Engineer: The target is pyridoxine/pyridoxamine 5'-phosphate oxidase from Devosia: MKTMATDIIFDPSTDIENLEPLGIFGRWLEEAKNASGFMATAMSLATVSRNGTPDVRMVLLQAVSAGGLVFFTNLKSAKGQHLQINSSAAVCFHWPVKGQQVRLRGPVECVTDSYADDYFANRPRGAQIGAHASAQSAPIPGRATLEARLRELDKQFVSGPVPRPEHWTGLRLIPDEIEFWEDGSNRLHDRLLFTRKAEDDGWTAQRLSP

The starting minibinder is: GYRLKVIKKDGEFIPAFTPLDPKYDDLEDFADDALDKLSEEYPDASAEEMQELLRETVDYYFENR

Analyst: All structures and binding outcomes here come from computed models, not measurements.

Engineer: The binder's loop residue Leu20 has no stable target contact. Does leucine 20 to aspartate improve recognition?

Analyst: No, predicted recognition worsens, so leucine stays. The candidate has no reliable pose, so contacts cannot explain the loss.

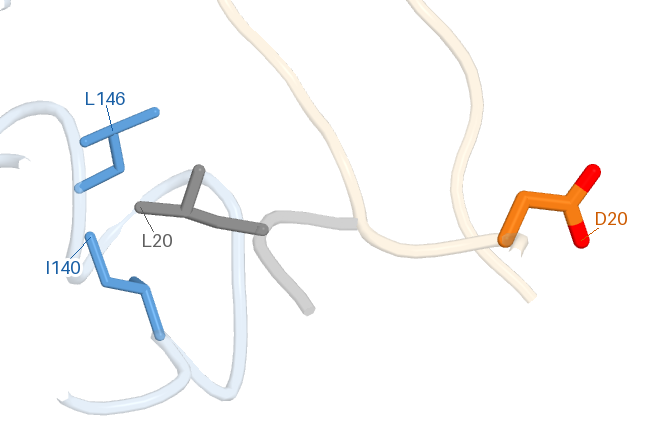
Leucine 20 (gray) to aspartate (orange), overlaid on the earlier pose, with target Ile140 and Leu146 in blue. Here and below, any dashes link polar atoms that lie close in one sampled model; the text counts only contacts that most of the models share.

Engineer: Thr57, in the binder's second helix, rests against target Met39. Does threonine 57 to methionine reduce affinity?

Analyst: Yes, predicted affinity falls. Methionine also reaches target Phe38 and Leu60, but binder Tyr61 and Phe62 lose contacts while Tyr60 and Asn64 gain some. The longer side chain may reseat the helix unfavorably.

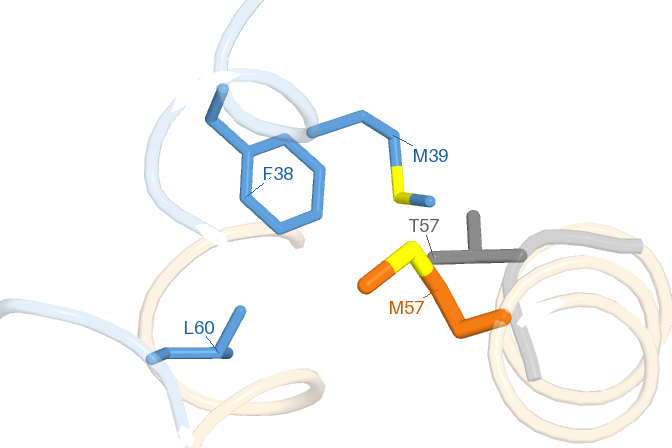
Threonine 57 to methionine, with target Phe38, Met39 and Leu60.

Engineer: On that helix, Tyr61 touches target Met39, Ala42 and Met58. Should I worry that tyrosine 61 to alanine might wreck binding?

Analyst: No, it is predicted to enhance binding, and becomes the running best. Alanine keeps only Met58, which binder Phe62 loses, but binder Phe30 gains target Met39 and binder Asp26 gains target Ala78. Less bulk may let the binder settle closer.

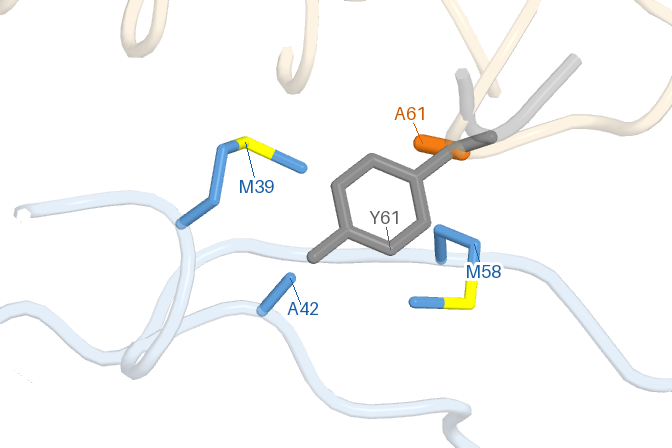
Tyrosine 61 to alanine, with target Met39, Ala42 and Met58.

Engineer: Phe30, in the binder's first helix, lies against target Met39, Met58, Val59 and Leu60. Rate phenylalanine 30 to isoleucine.

Analyst: Harmful, the models suggest. Isoleucine loses Met39, and contacts shift elsewhere. It probably fills this hydrophobic patch less fully than the ring.

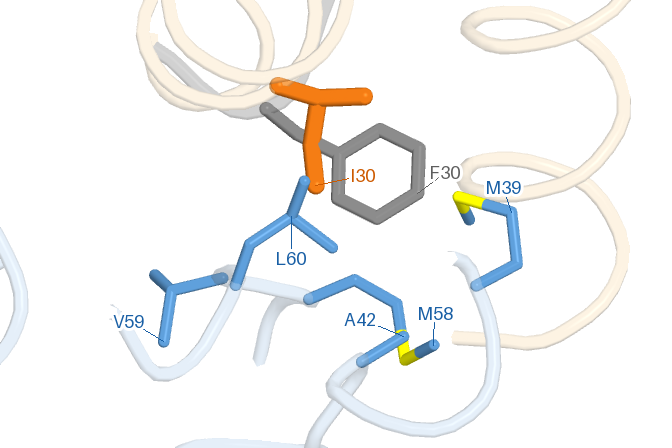
Phenylalanine 30 to isoleucine, with target Met39, Met58, Val59 and Leu60.

Engineer: Lys5, on the binder's first strand, grazes target Arg143. Would lysine 5 to aspartate hurt how the binder sticks?

Analyst: No, it is expected to help, and carries forward. Aspartate only brushes target Arg143 and Leu146, while binder Ile7 gains target Leu150. Removing a positive charge beside the arginine plausibly eases repulsion.

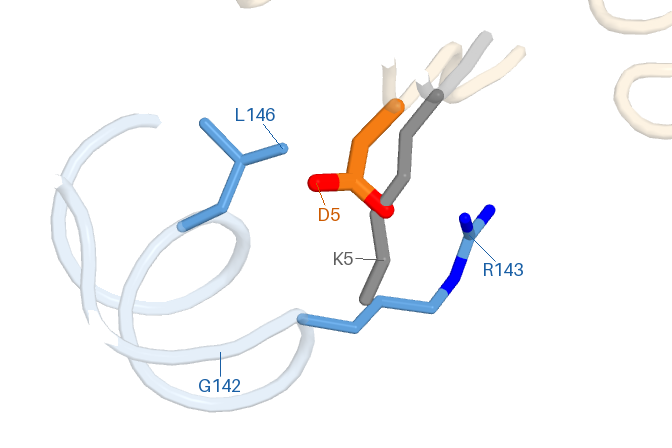
Lysine 5 to aspartate, with target Gly142, Arg143 and Leu146.

Engineer: The binder's loop residue Asp26 forms salt bridges with target Arg57 and Lys79, though it sits near the target's negative Asp55. Evaluate aspartate 26 to valine against the running best.

Analyst: It probably underperforms by a wide margin. Valine touches only Arg57, losing the salt bridges and a hydrogen bond to the Lys79 backbone. These apparently outweigh any repulsion from Asp55.

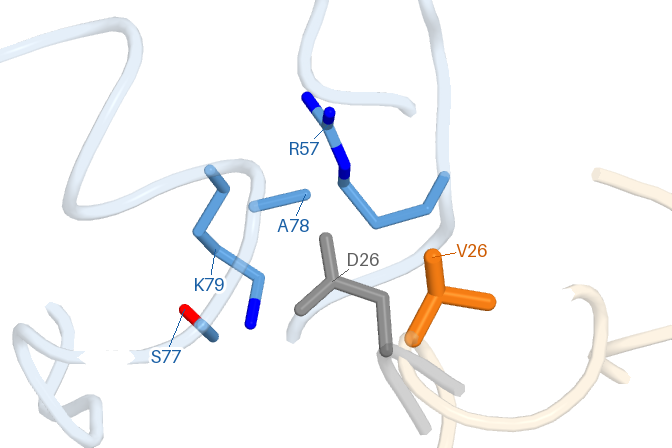
Aspartate 26 to valine, with target Arg57, Ala78 and Lys79.

Engineer: Lys37, in the binder's first helix, leans on target Phe38. Does lysine 37 to tyrosine improve recognition?

Analyst: No, predicted recognition worsens greatly. A bulky ring may not fit there, but the candidate cannot be placed with confidence, so that is conjecture.

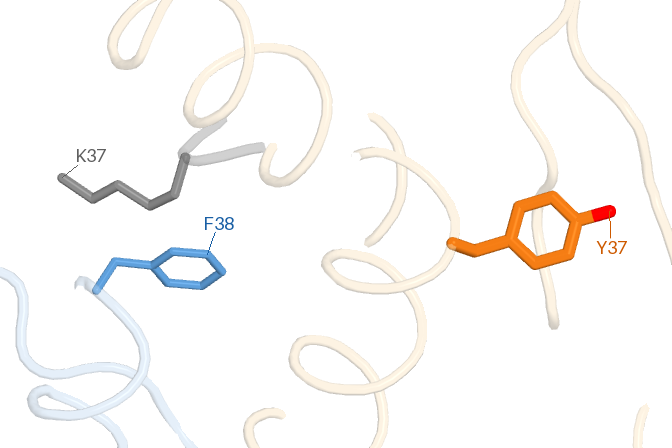
Lysine 37 to tyrosine, overlaid on the earlier pose, with target Phe38.

Engineer: At that same contact with target Phe38, does lysine 37 to valine reduce affinity?

Analyst: Yes, computed affinity drops, although valine still touches Phe38. Lysine's flexible chain may lie along the ring better, and valine generally suits helices less well.

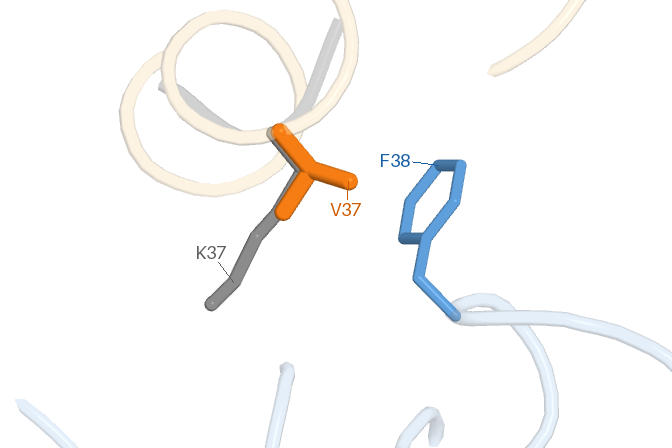
Lysine 37 to valine, with target Phe38.

Engineer: Ile7, on the binder's first strand, contacts target Arg143, Leu146, Glu147 and Leu150. I'm worried about isoleucine 7 to lysine. Should I be?

Analyst: Yes, binding is predicted to worsen. Lysine retains only Glu147, probably because a charged side chain is a poor partner for the leucines.

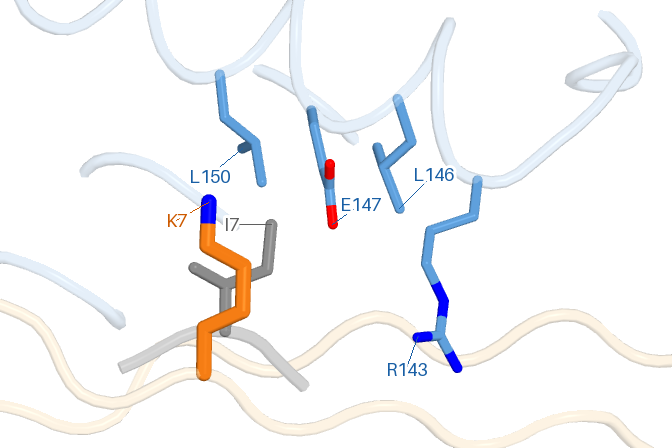
Isoleucine 7 to lysine, with target Arg143, Leu146, Glu147 and Leu150.

Engineer: Ala61, in the binder's second helix, sits against target Met58. How do you rate alanine 61 to glutamine?

Analyst: Very harmful, by prediction. Glutamine adds target Met39, but binder Tyr60 loses it, and binder Arg65 loses its backbone hydrogen bond to target Ser44. A larger, polar residue may displace the helix end.

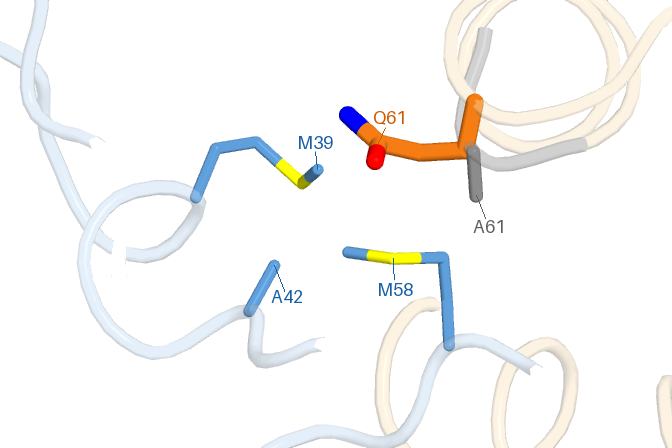
Alanine 61 to glutamine, with target Met39, Ala42 and Met58.

Engineer: Further along that helix, Asn64 lightly touches target Ser44 and Met58. Would asparagine 64 to aspartate hurt?

Analyst: Yes, it's predicted to hurt. Aspartate holds no lasting contact, and the bond from binder Arg65 to target Ser44 disappears. A charge may be unwelcome at this edge.

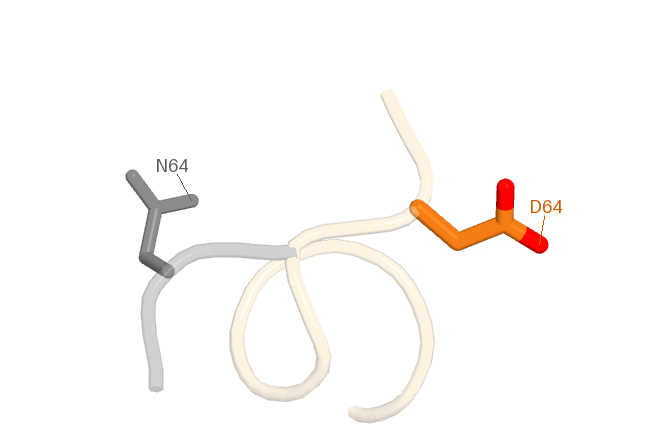
Asparagine 64 to aspartate, with the earlier binder overlaid on the new pose and no target residue close enough to draw.

Engineer: Val6, on the binder's first strand, hydrogen-bonds through its backbone to target Arg143. Evaluate valine 6 to aspartate.

Analyst: It probably falls far below the running best. That bond survives, but the pose shifts: binder Ile7 loses target Leu146, and binder Ile14 loses target Gly126 and Leu150. Aspartate is a poor strand former and may unsettle the sheet that positions them.

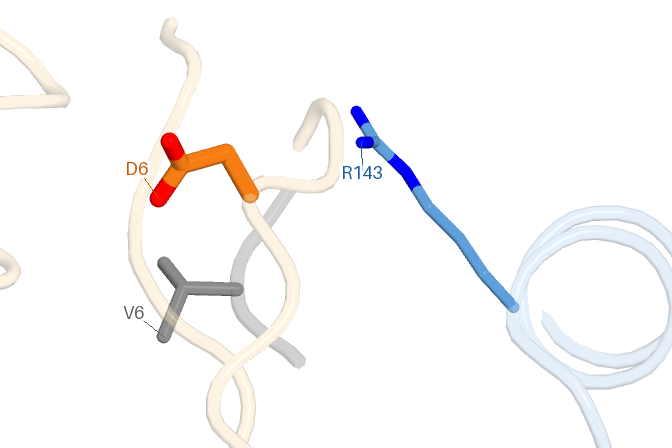
Valine 6 to aspartate, with target Arg143.

Engineer: Next door, binder Asp5 skims target Arg143 and Leu146. Does aspartate 5 to glutamate improve recognition?

Analyst: No, predicted recognition is about the same, so aspartate stays. Glutamate does form a salt bridge with Arg143, which suggests that removing lysine matters more than making that pair.

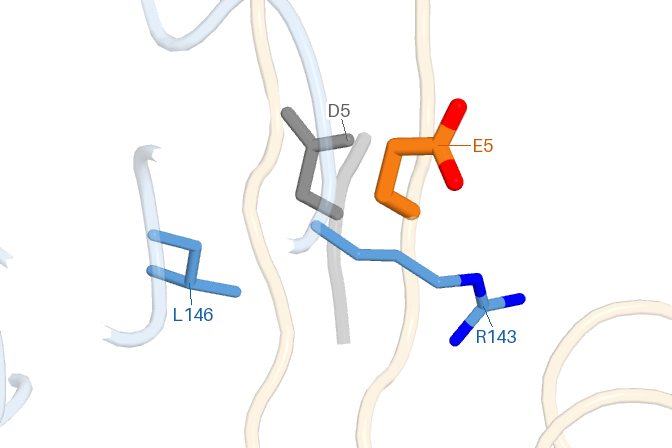
Aspartate 5 to glutamate, with target Arg143 and Leu146.

Engineer: Asp32, in the binder's first helix, only just reaches target Arg123. Does aspartate 32 to asparagine reduce affinity?

Analyst: No, it raises predicted affinity, giving a new running best. Asparagine grazes target Arg123 and Ser134. Elsewhere, binder Arg3 gains a hydrogen bond to the backbone of target Ile140, and binder Arg65 meets target Arg57. The local contacts explain little, so the benefit may be indirect.

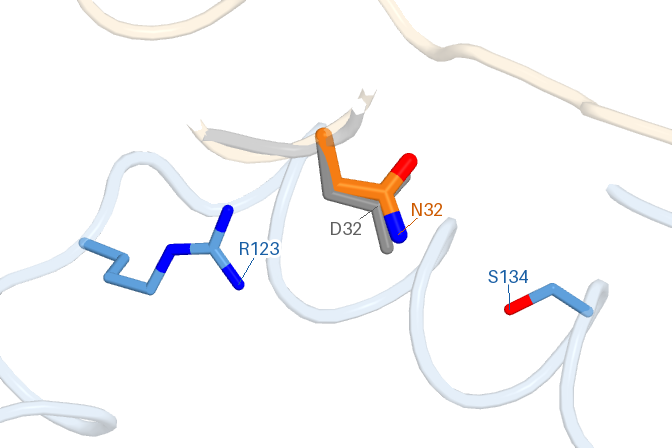
Aspartate 32 to asparagine, with target Arg123 and Ser134.

Engineer: In the binder's loop, Asp26 still pairs with target Arg57 and Lys79. Should I worry about aspartate 26 to tyrosine?

Analyst: Yes, binding is predicted to worsen sharply. Tyrosine merely rests on Arg57, and contacts elsewhere vanish too. As with valine, losing the negative charge is the likely cause.

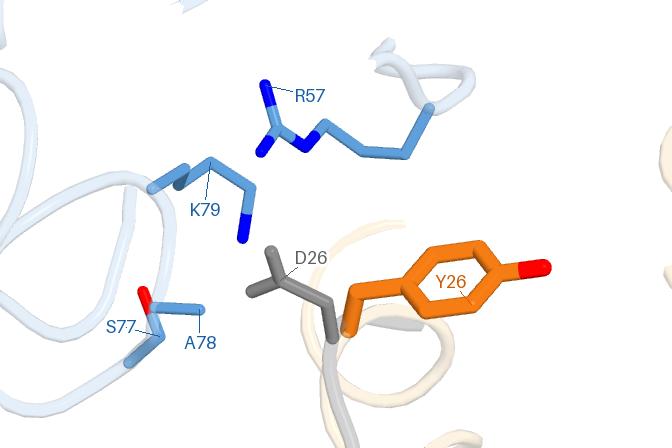
Aspartate 26 to tyrosine, with target Arg57, Ala78 and Lys79.

Engineer: Asp33, in the binder's first helix, touches target Leu60. Rate aspartate 33 to methionine.

Analyst: Neutral, most likely, so aspartate stays. Methionine exchanges Leu60 for target Tyr119, apparently an even trade.

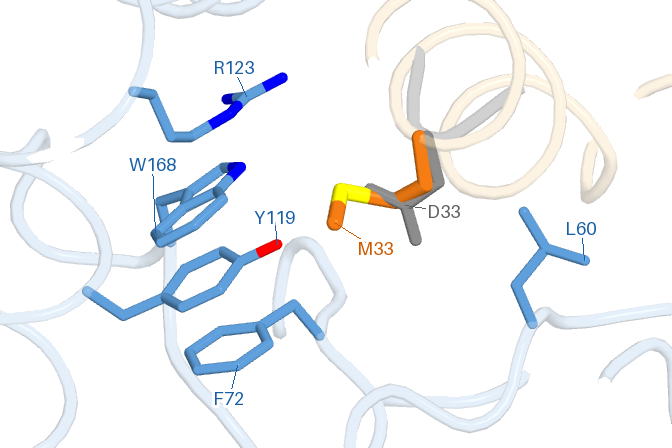
Aspartate 33 to methionine, with target Leu60, Phe72 and Tyr119.

Engineer: On the same helix, Phe30 still covers target Met39, Met58, Val59 and Leu60. Would phenylalanine 30 to methionine hurt?

Analyst: Yes, it's predicted to hurt. Like isoleucine, methionine keeps all but Met39, which binder Tyr60 also loses. Hydrophobicity alone seems insufficient without the ring's breadth.

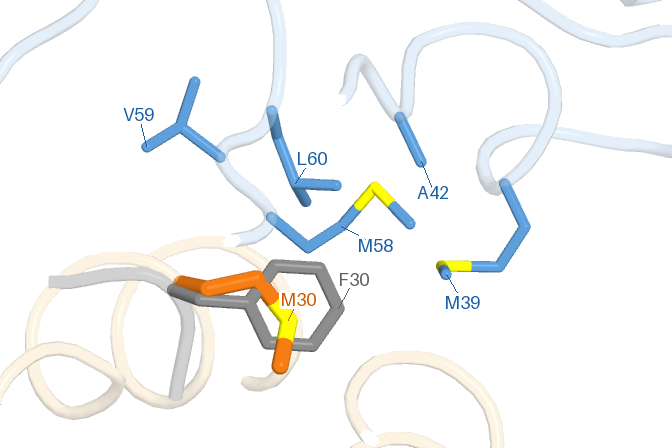
Phenylalanine 30 to methionine, with target Met39, Met58, Val59 and Leu60.

Engineer: Ala61, in the binder's second helix, still meets target Met58. Evaluate alanine 61 to leucine.

Analyst: It probably underperforms the running best. Leucine keeps Met58, but binder Arg3, Tyr60 and Arg65 lose contacts with target Ile140, Met39 and Ser44, respectively. With tyrosine, glutamine and leucine all behind alanine, space here appears tight.

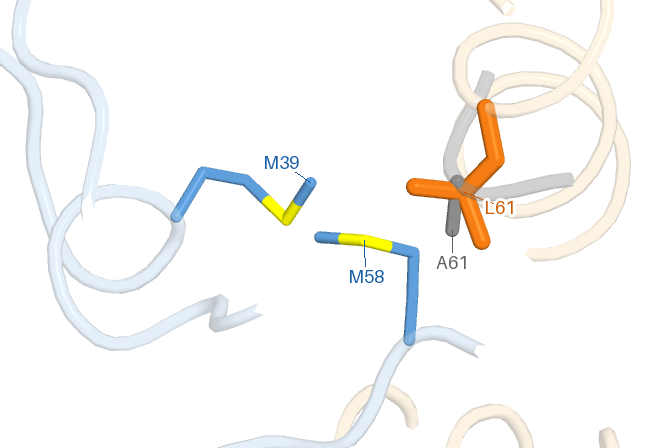
Alanine 61 to leucine, with target Met39 and Met58.

Engineer: Which candidate is best overall?

Analyst: The one combining tyrosine 61 to alanine, lysine 5 to aspartate and aspartate 32 to asparagine. It ranks far above the start, with a confidently predicted interface: GYRLDVIKKDGEFIPAFTPLDPKYDDLEDFANDALDKLSEEYPDASAEEMQELLRETVDYAFENR

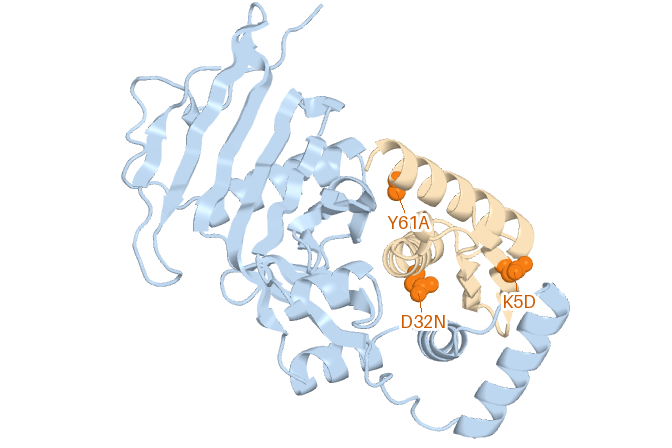
The final complex, with the target pale blue, the binder pale orange and the replaced side chains as orange spheres.

Engineer: What does this target want from a binder?

Analyst: The predictions favor an aromatic ring at binder position 30, covering target Met39 and Met58 through Leu60, and aspartate at 26, between target Arg57 and Lys79. On the binder's first strand, they favor a hydrophobic Ile7 against target Leu146 and Leu150, a strand-forming Val6, and an acidic residue at 5 near target Arg143. In the binder's helices, they prefer a small residue at 61, asparagine at 32 and lysine at 37 against target Phe38, while 33 accepts aspartate or methionine.

They disfavor losing the charge at binder position 26, adding bulk at 57 or 61, putting tyrosine or valine at 37, and introducing lysine at 7 or aspartate at 6, 20 or 64.